Substitutions in a minibinder against NusB

The target was the transcription antitermination protein NusB from a Burkholderiales bacterium.

Target sequence: MASDKSDRAAGGGKTSRRRSREFAAQGIYQWLLSAETPDRILAHLAEREDFARADAEHCSALIRGAIREVEALRTALAPHLDRPINALSPVEHAILLLATFELTRHLEIPRRVVINEAIEIAKRFGGADGYKYVNGVLDRLAKIARAAEQ

Starting binder: NKEKKKKIEKYFQKAVKYYKKGDDAKAKKALKKFFKLIKELKKDDPEYYRKQFRRGANLNAKVAGFN

Modelled complex:
Amino acid sequence: MASDKSDRAAGGGKTSRRRSREFAAQGIYQWLLSAETPDRILAHLAEREDFARADAEHCSALIRGAIREVEALRTALAPHLDRPINALSPVEHAILLLATFELTRHLEIPRRVVINEAIEIAKRFGGADGYKYVNGVLDRLAKIARAAEQ
Amino acid sequence: NKEKKKKIEKYFQKAVKYYKKGDDAKAKKALKKFFKLIKELKKDDPEYYRKQFRRGANLNAKVAGFN
């Protein structure tokens, strides 16, 4: 079968879900700057050749969920920030929205996994020390959002 | 709208300029203005809007370091 990569059974593994989170951070970031619909954002992401390696359904769920619930996610984040939320860099803002969405809405994912994946995105795409800030914010948030989980 | 399209191009080129200088904060500010302006033409010229959105989104990803 010479179908494109999107027709294969998604790997379903850690690599595919990690790619989904990277693209989800990109999609949320694009939304923060453009305020365009999730449909338009996802269509643009799907034009990339490397998008086929992500779990597209997982990526879509992350982007749509974070945007749909953005007010609640910002409310959960705000007590743990050292600045007003609109002073965050858009990349940090996107990563924090994504990770907060997973911490609060996807309890099946261990908190350490959510935080580690967010840190890796921040290391790759954030400023030189932005991942330290992301780590500190999410550690504080997780103590409340995941209080029963250690 | 010819005048608005000139303004759109001005902000896109400003974003490119700041990106090349490594001033990501100013590049993002210019892109935010760019996206606001193209959205004003979404109803009147949807094909122009779609082309400019793709163009802006590609630069936006580069500014953030997404490949």
């Amino acid at each position: 079968m010479a179908s494109d990569k999107s027709d294969r059974a998604a790997g379903g593994g850690k690599t595919s879900r990690r790619r989904s989170r990277e693209f989800a951070a990109q999609g949320i970031y694009q939304w923060l700057l453009s305020a365009e619909t999730p449909d338009r954002i996802l269509a643009h992401l799907a034009e990339r050749e490397d998008f086929a390696r992500a779990d597209a359904e997982h990526c879509s769920a992350l982007i749509r969920g974070a945007i749909r619930e953005v007010e609640a996610l910002r409310t959960a984040l705000a007590p743990h920030l050292d600045r007003p939320i609109n002073a965050l860099s858009p990349v940090e803002h996107a990563i924090l929205l994504l990770a907060t969405f997973e911490l609060t809405r996807h309890l099946e994912i261990p908190r350490r996994v959510v935080i580690n994946e967010a840190i890796e995105i921040a290391k790759r795409f954030g400023g030189a020390d932005g991942y330290k800030y992301v780590n500190g914010v999410l550690d504080r948030l997780a103590k409340i959002a995941r209080a029963a989980e250690q | 709208n010819k005048e608005k399209k000139k303004k759109i191009e001005k902000y896109f080129q400003k974003a490119v300029k700041y990106y090349k200088k490594g001033d990501d904060a100013k590049a993002k500010k210019a892109l935010k203005k760019f996206f606001k302006l193209i959205k004003e033409l979404k109803k009147d010229d949807p094909e122009y809007y779609r082309k400019q959105f793709r163009r802006g989104a590609n630069l936006n990803a580069k500014v953030a370091g997404f490949n």

All structures and binding outcomes here are computed predictions, with no experimental measurements behind them.

The binder was altered by F53Q, and its predicted grip on the target loosened sharply. Phe53, on the binder's third helix, had rested against the target's Gln30, Glu36, Arg40 and His44. The mutant could not be placed reliably, suggesting that a flexible amide was a poor substitute for the ring spanning these side chains. The starting design remained the current lead.

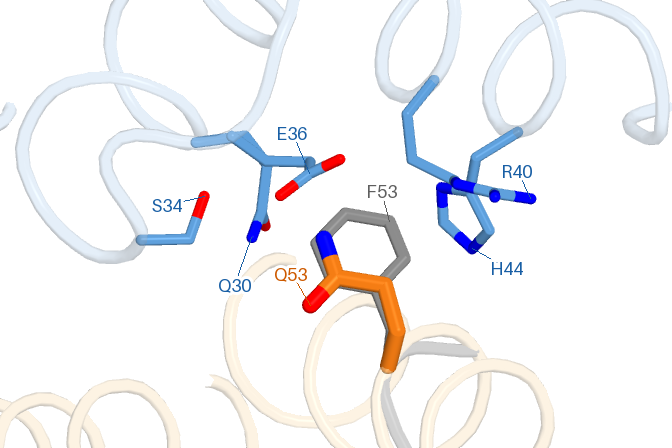
F53Q overlaid on the earlier pose near target Gln30, Glu36, Arg40 and His44, with the old side chain gray, the new one orange and target residues blue. These views use one predicted model apiece and draw its polar contacts as dashes; the text goes by what most predictions agree on, which may be fewer bonds.

In silico, the F66Y mutant's affinity fell far below the current lead's. Phe66, in the binder's C-terminal loop, had nestled against the target's Gln26, Tyr29 and Phe125. Tyrosine adds only a hydroxyl, yet no dependable binding mode emerged, so the site may have had little tolerance for a polar group. Phe66 was kept.

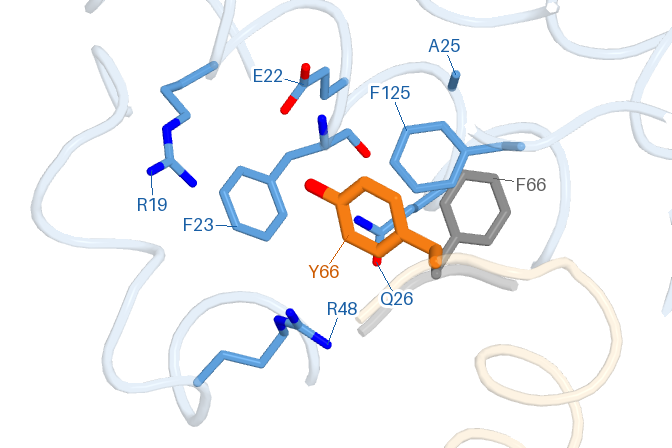
F66Y overlaid on the earlier pose, near target Gln26 and Phe125.

Computed against the current lead, R50S was about neutral for binding and was not adopted. Arg50, on the binder's third helix, had leaned on the target's Arg40, bringing like charges together. Serine only grazed Arg40, while the binder's Tyr49 moved against it and Lys42 came close. Any relief of repulsion may have been offset by that approaching lysine.

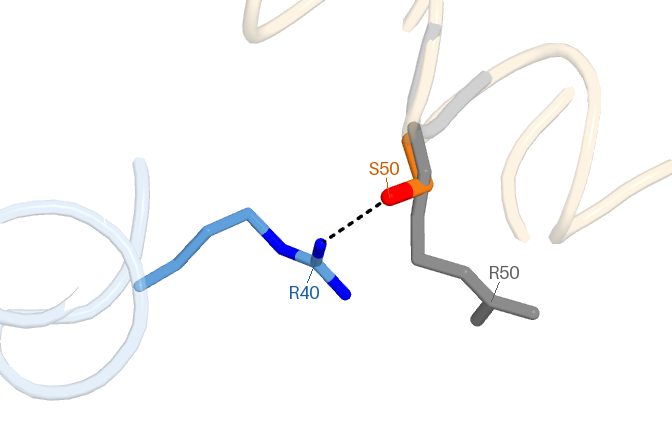
R50S beside target Arg40.

With F66H, the predicted interaction was severely undermined, and the substitution was dropped. No trustworthy pose replaced the phenylalanine's contacts with target Gln26, Tyr29 and Phe125. Histidine, like tyrosine, retains a ring but adds polarity, which argued that aromatic character alone was insufficient here.

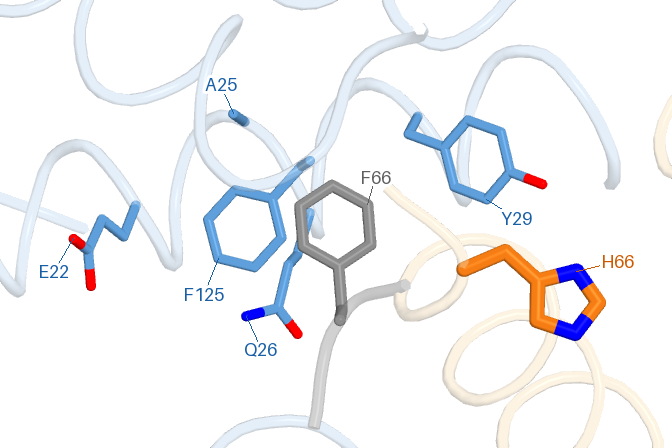
F66H overlaid on the earlier pose, near target Gln26, Tyr29 and Phe125.

R54M destabilized the modelled complex and was rejected. From the binder's third helix, Arg54 had lain against the target's His44 and formed a salt bridge with Glu47. Methionine offers a long chain but no charge, so losing the bridge was a likely cause, although the mutant's placement was too uncertain to confirm it.

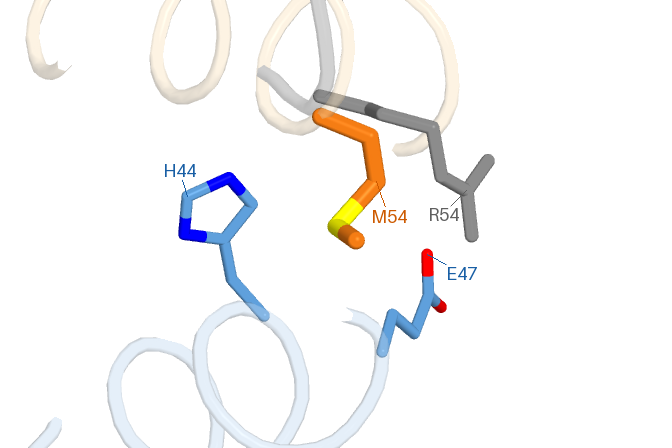
R54M beside target His44 and Glu47.

The N60A mutant was predicted to outperform the current lead and took its place. Asn60, on the binder's third helix, had hydrogen-bonded to target Tyr29 and Gln30 and touched Leu33. Alanine retained just the backbone hydrogen bond and packing with Tyr29. Elsewhere, binder Ala57 gained a backbone hydrogen bond to Gln30, while Lys28 lost contact with target Leu33 and Phe53 with Gln30. A smaller side chain perhaps let the helix settle more favorably, outweighing the asparagine's polar contacts.

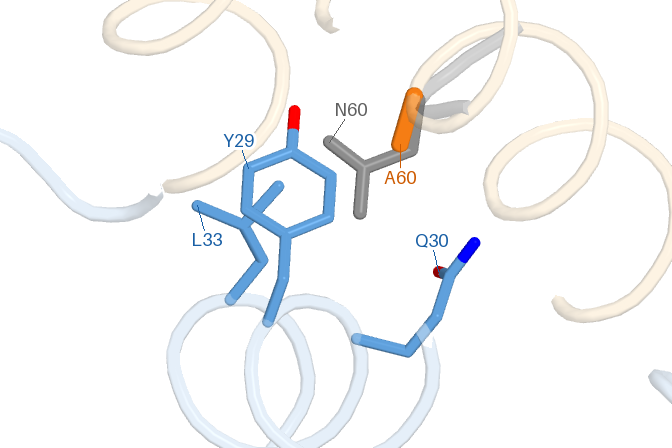
N60A beside target Tyr29, Gln30 and Leu33.

Introducing K39F into this new lead loosened its predicted grip. Lys39, on the binder's second helix, had hydrogen-bonded to the backbone of target Ser34. Phenylalanine cannot donate such a bond and found no lasting partner, and the binder's Lys28 and Ala60 both lost their packing against target Tyr29. The bulky ring seemed to disturb the fit, and Lys39 stayed.

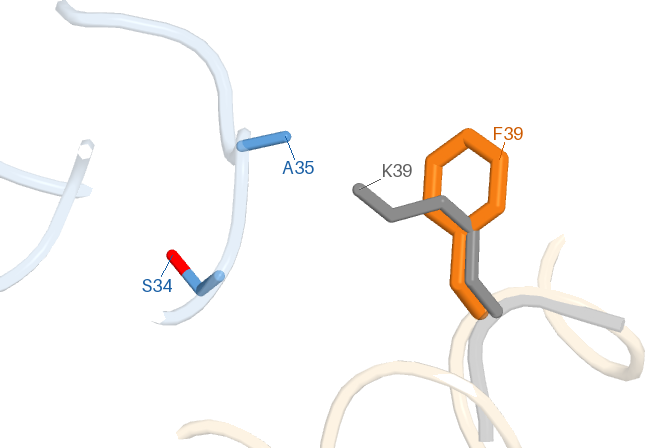
K39F beside target Ser34 and Ala35.

The computed affinity of the Y49H mutant improved on the current lead's, and it became the lead, carrying N60A + Y49H. Tyr49, on the binder's third helix, had touched and hydrogen-bonded to Glu36 in a target loop. Histidine bonded to both Glu36 and Arg40, plausibly because an imidazole can donate and accept. The gain came despite the loss of backbone hydrogen bonds between binder Lys39 and target Ser34, and between binder Asn67 and target Arg48.

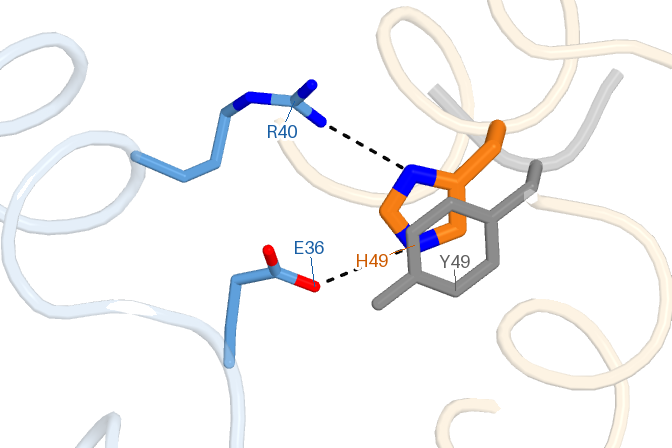
Y49H beside target Glu36 and Arg40.

By calculation, A64G was strongly negative for binding and was discarded. Ala64, late in the binder's third helix, had set its methyl group against target Tyr29, and without it the binder's position became uncertain. Glycine removes that contact and favors helices less than alanine does, and either effect could have contributed.

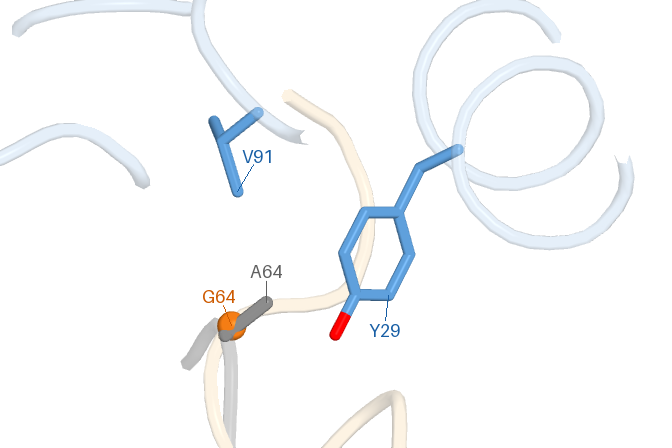
A64G overlaid on the earlier pose, near target Tyr29 and Val91.

A64K also badly undermined the modelled interaction. Alanine's contact with target Tyr29 again gave way to an unresolved binding mode. Since lysine is comfortable in helices, its length or charge was the likelier problem. Together the two mutants pointed to a snug, nonpolar space suited to a methyl group, and Ala64 was retained.

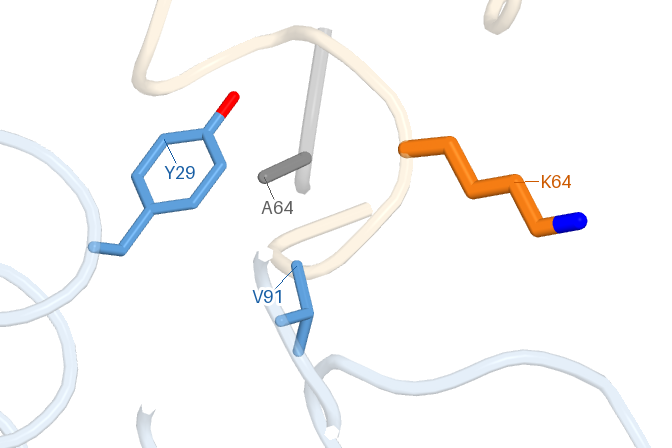
A64K overlaid on the earlier pose, near target Tyr29 and Val91.

F53L greatly destabilized the predicted complex and was set aside. In the current lead, Phe53 lay against target Glu36, Arg40, Ile41 and His44, whereas the leucine mutant yielded no credible arrangement. With glutamine and leucine both faring poorly, the site appeared to need a broad, flat ring, which can stack against arginine and histidine, more than hydrophobicity alone.

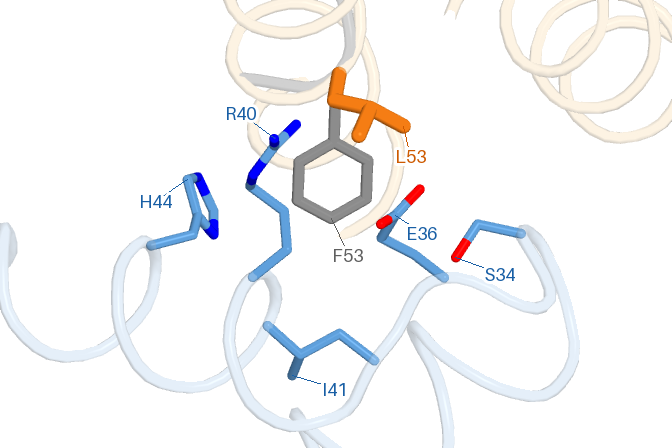
F53L overlaid on the earlier pose, near target Glu36, Arg40, Ile41 and His44.

The F35M mutant underperformed the current lead by a wide margin in the calculations. Phe35, on the binder's second helix, had covered the target's Leu33 and Ser34 at the end of a helix. Methionine is nonpolar too, but the mutant had no well-defined pose, perhaps because a slender, flexible chain could not supply the same rigid surface. Phe35 remained.

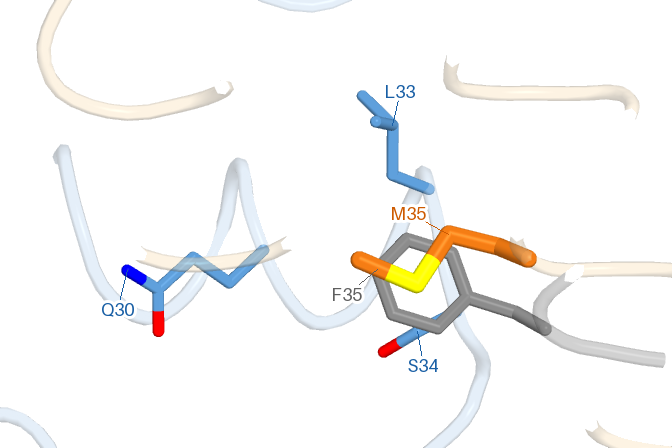
F35M beside target Gln30, Leu33 and Ser34.

A60G left the binder's predicted grip much as it was. Glycine preserved the backbone hydrogen bond to target Tyr29 but gave up alanine's packing there. Binder Leu31 replaced Lys32 against target Leu33, Lys32 bonded to the backbone of target Leu32, and binder Phe66 reached target Val91. These adjustments may have compensated for the missing methyl, consistent with position 60 mainly needing to be small. The lead kept alanine.

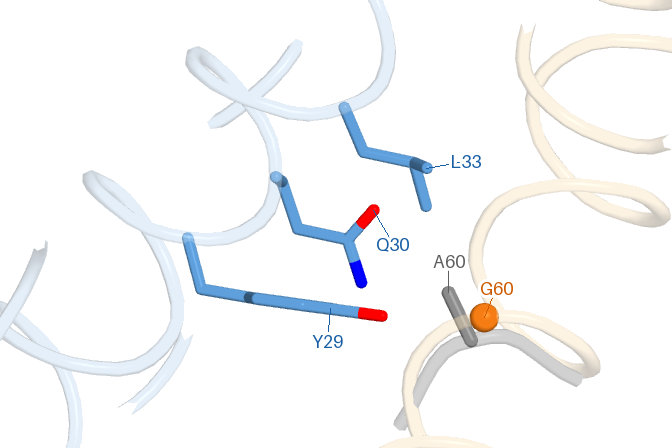
A60G beside target Tyr29, Gln30 and Leu33.

In silico, K39Q gave an affinity on par with the current lead's and was not carried forward. Binder Lys39 had by now been hydrogen-bonding to the backbone of target Ala35, while glutamine merely brushed Ser34 and Glu36. That bond thus looked dispensable, and the earlier penalty for phenylalanine more likely reflected its bulk or nonpolar character.

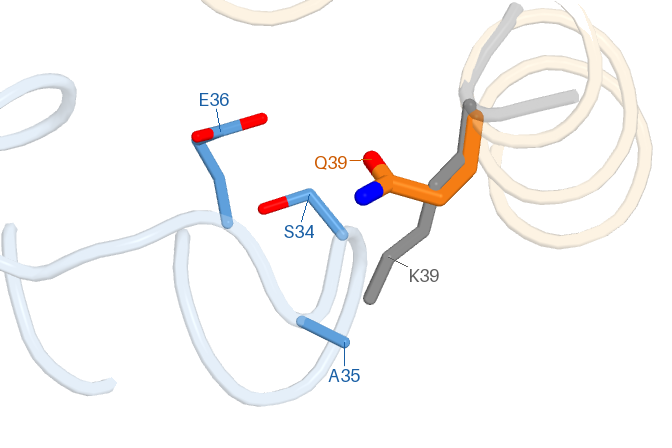
K39Q beside target Ser34, Ala35 and Glu36.

The computed effect of F35K on binding was heavily negative, so the lead was unchanged. Phenylalanine's contacts with target Leu33 and Ser34 gave way to no convincing pose. A charge beside leucine could be costly, but neutral methionine had also fared badly, making the missing ring the simpler explanation for both.

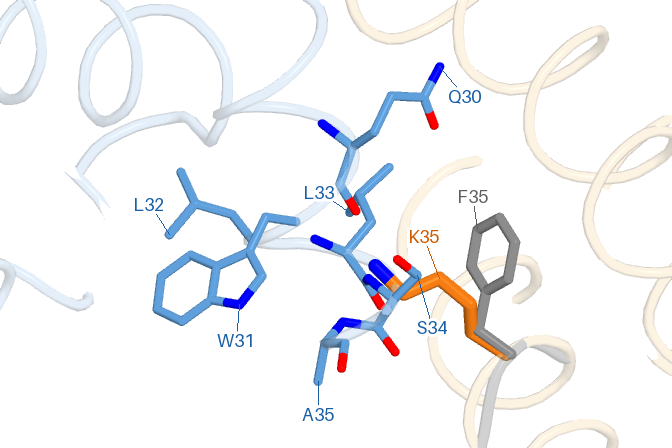
F35K overlaid on the earlier pose, near target Leu33 and Ser34.

With F66L, the predicted interaction was weakened, and phenylalanine was again kept. Leucine still met target Gln26 and Phe125 but lost the ring's contacts with Ala25 and Tyr29. The penalty was milder than those of tyrosine and histidine in the starting design, suggesting that this site needed a nonpolar group first and enough size to fill it second.

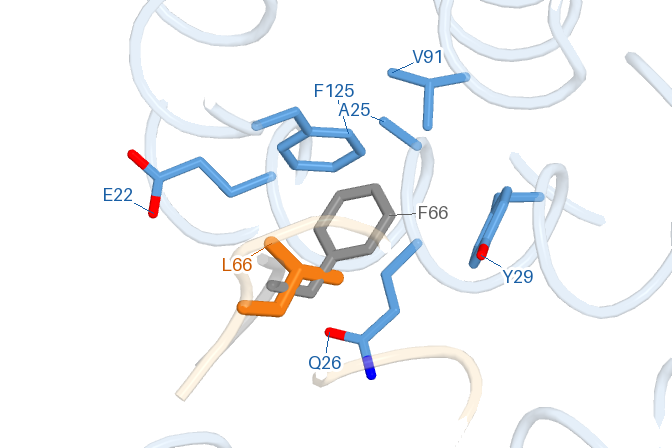
F66L beside target Ala25, Gln26, Tyr29 and Phe125.

N58M made the modelled complex less stable and was not retained. Asn58, on the binder's third helix, had hydrogen-bonded to target His44, which methionine scarcely reached. Binder Asn67 regained its backbone bond to target Arg48, but this apparently did not make up for losing a short polar partner for the histidine.

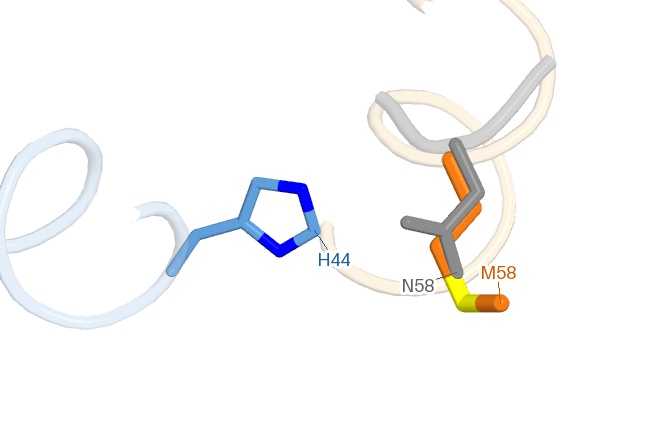
N58M beside target His44.

The K28H mutant was predicted to bind better than the current lead and replaced it. Lys28, on the binder's second helix, had lain against target Tyr29 and Pro90. Histidine kept those contacts, reached Leu33 and added a hydrogen bond to Tyr29, although binder Phe66 lost touch with target Ala25. A compact ring with polar nitrogens probably suited this largely nonpolar patch and its tyrosine hydroxyl better than a charged chain.

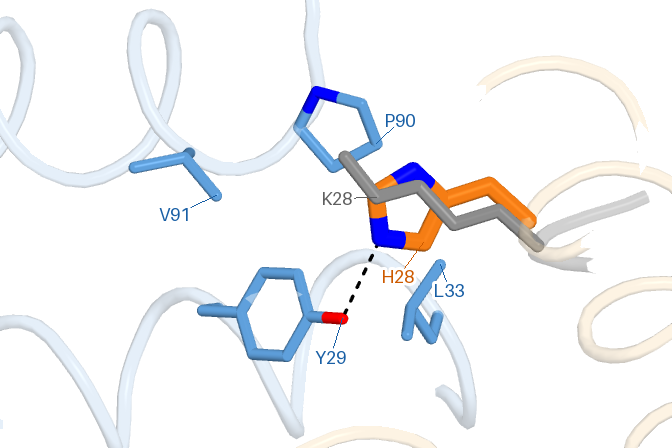
K28H beside target Tyr29, Leu33 and Pro90.

The best design overall was therefore K28H + Y49H + N60A, predicted to bind far better than the starting binder, with a confidently modelled interface.

Final binder: NKEKKKKIEKYFQKAVKYYKKGDDAKAHKALKKFFKLIKELKKDDPEYHRKQFRRGANLAAKVAGFN

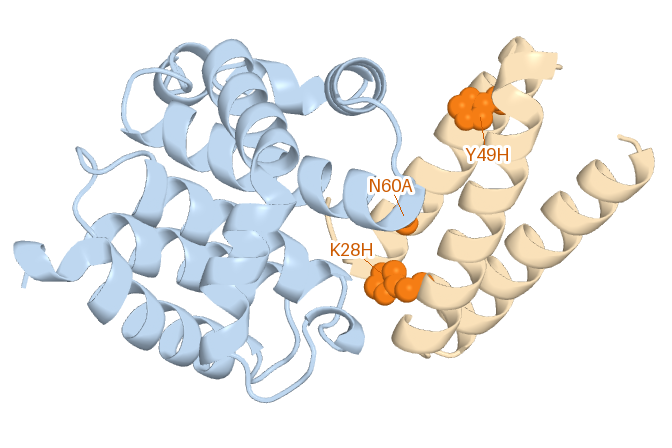
The final complex, with the target pale blue, the binder pale orange and the side chains that differ from the start as orange spheres.

The predictions favored a close fit around the target's Tyr29 and Leu33. On the binder, that meant phenylalanine at 35 against target Leu33 and Ser34, phenylalanine at 66 against Gln26, Tyr29 and Phe125, alanine at 64, a small residue at 60, and histidine at 28 to both contact and hydrogen-bond to Tyr29.

Across the target's Glu36, Arg40, His44 and Glu47, they favored binder Phe53 surrounded by polar partners: Arg54 for Glu47, Asn58 for His44, and His49 for Glu36. His49's additional bond to Arg40 was absent from the final model, so it should not be relied on. Binder positions 39 and 50 were more forgiving, accepting glutamine and serine respectively.

The changes to avoid, by these predictions, were replacing any of the three interface phenylalanines, especially with a polar ring at 66, shrinking Ala64 or making it long and charged, putting a bulky nonpolar ring at 39, and trading the polar contacts at 54 or 58 for methionine.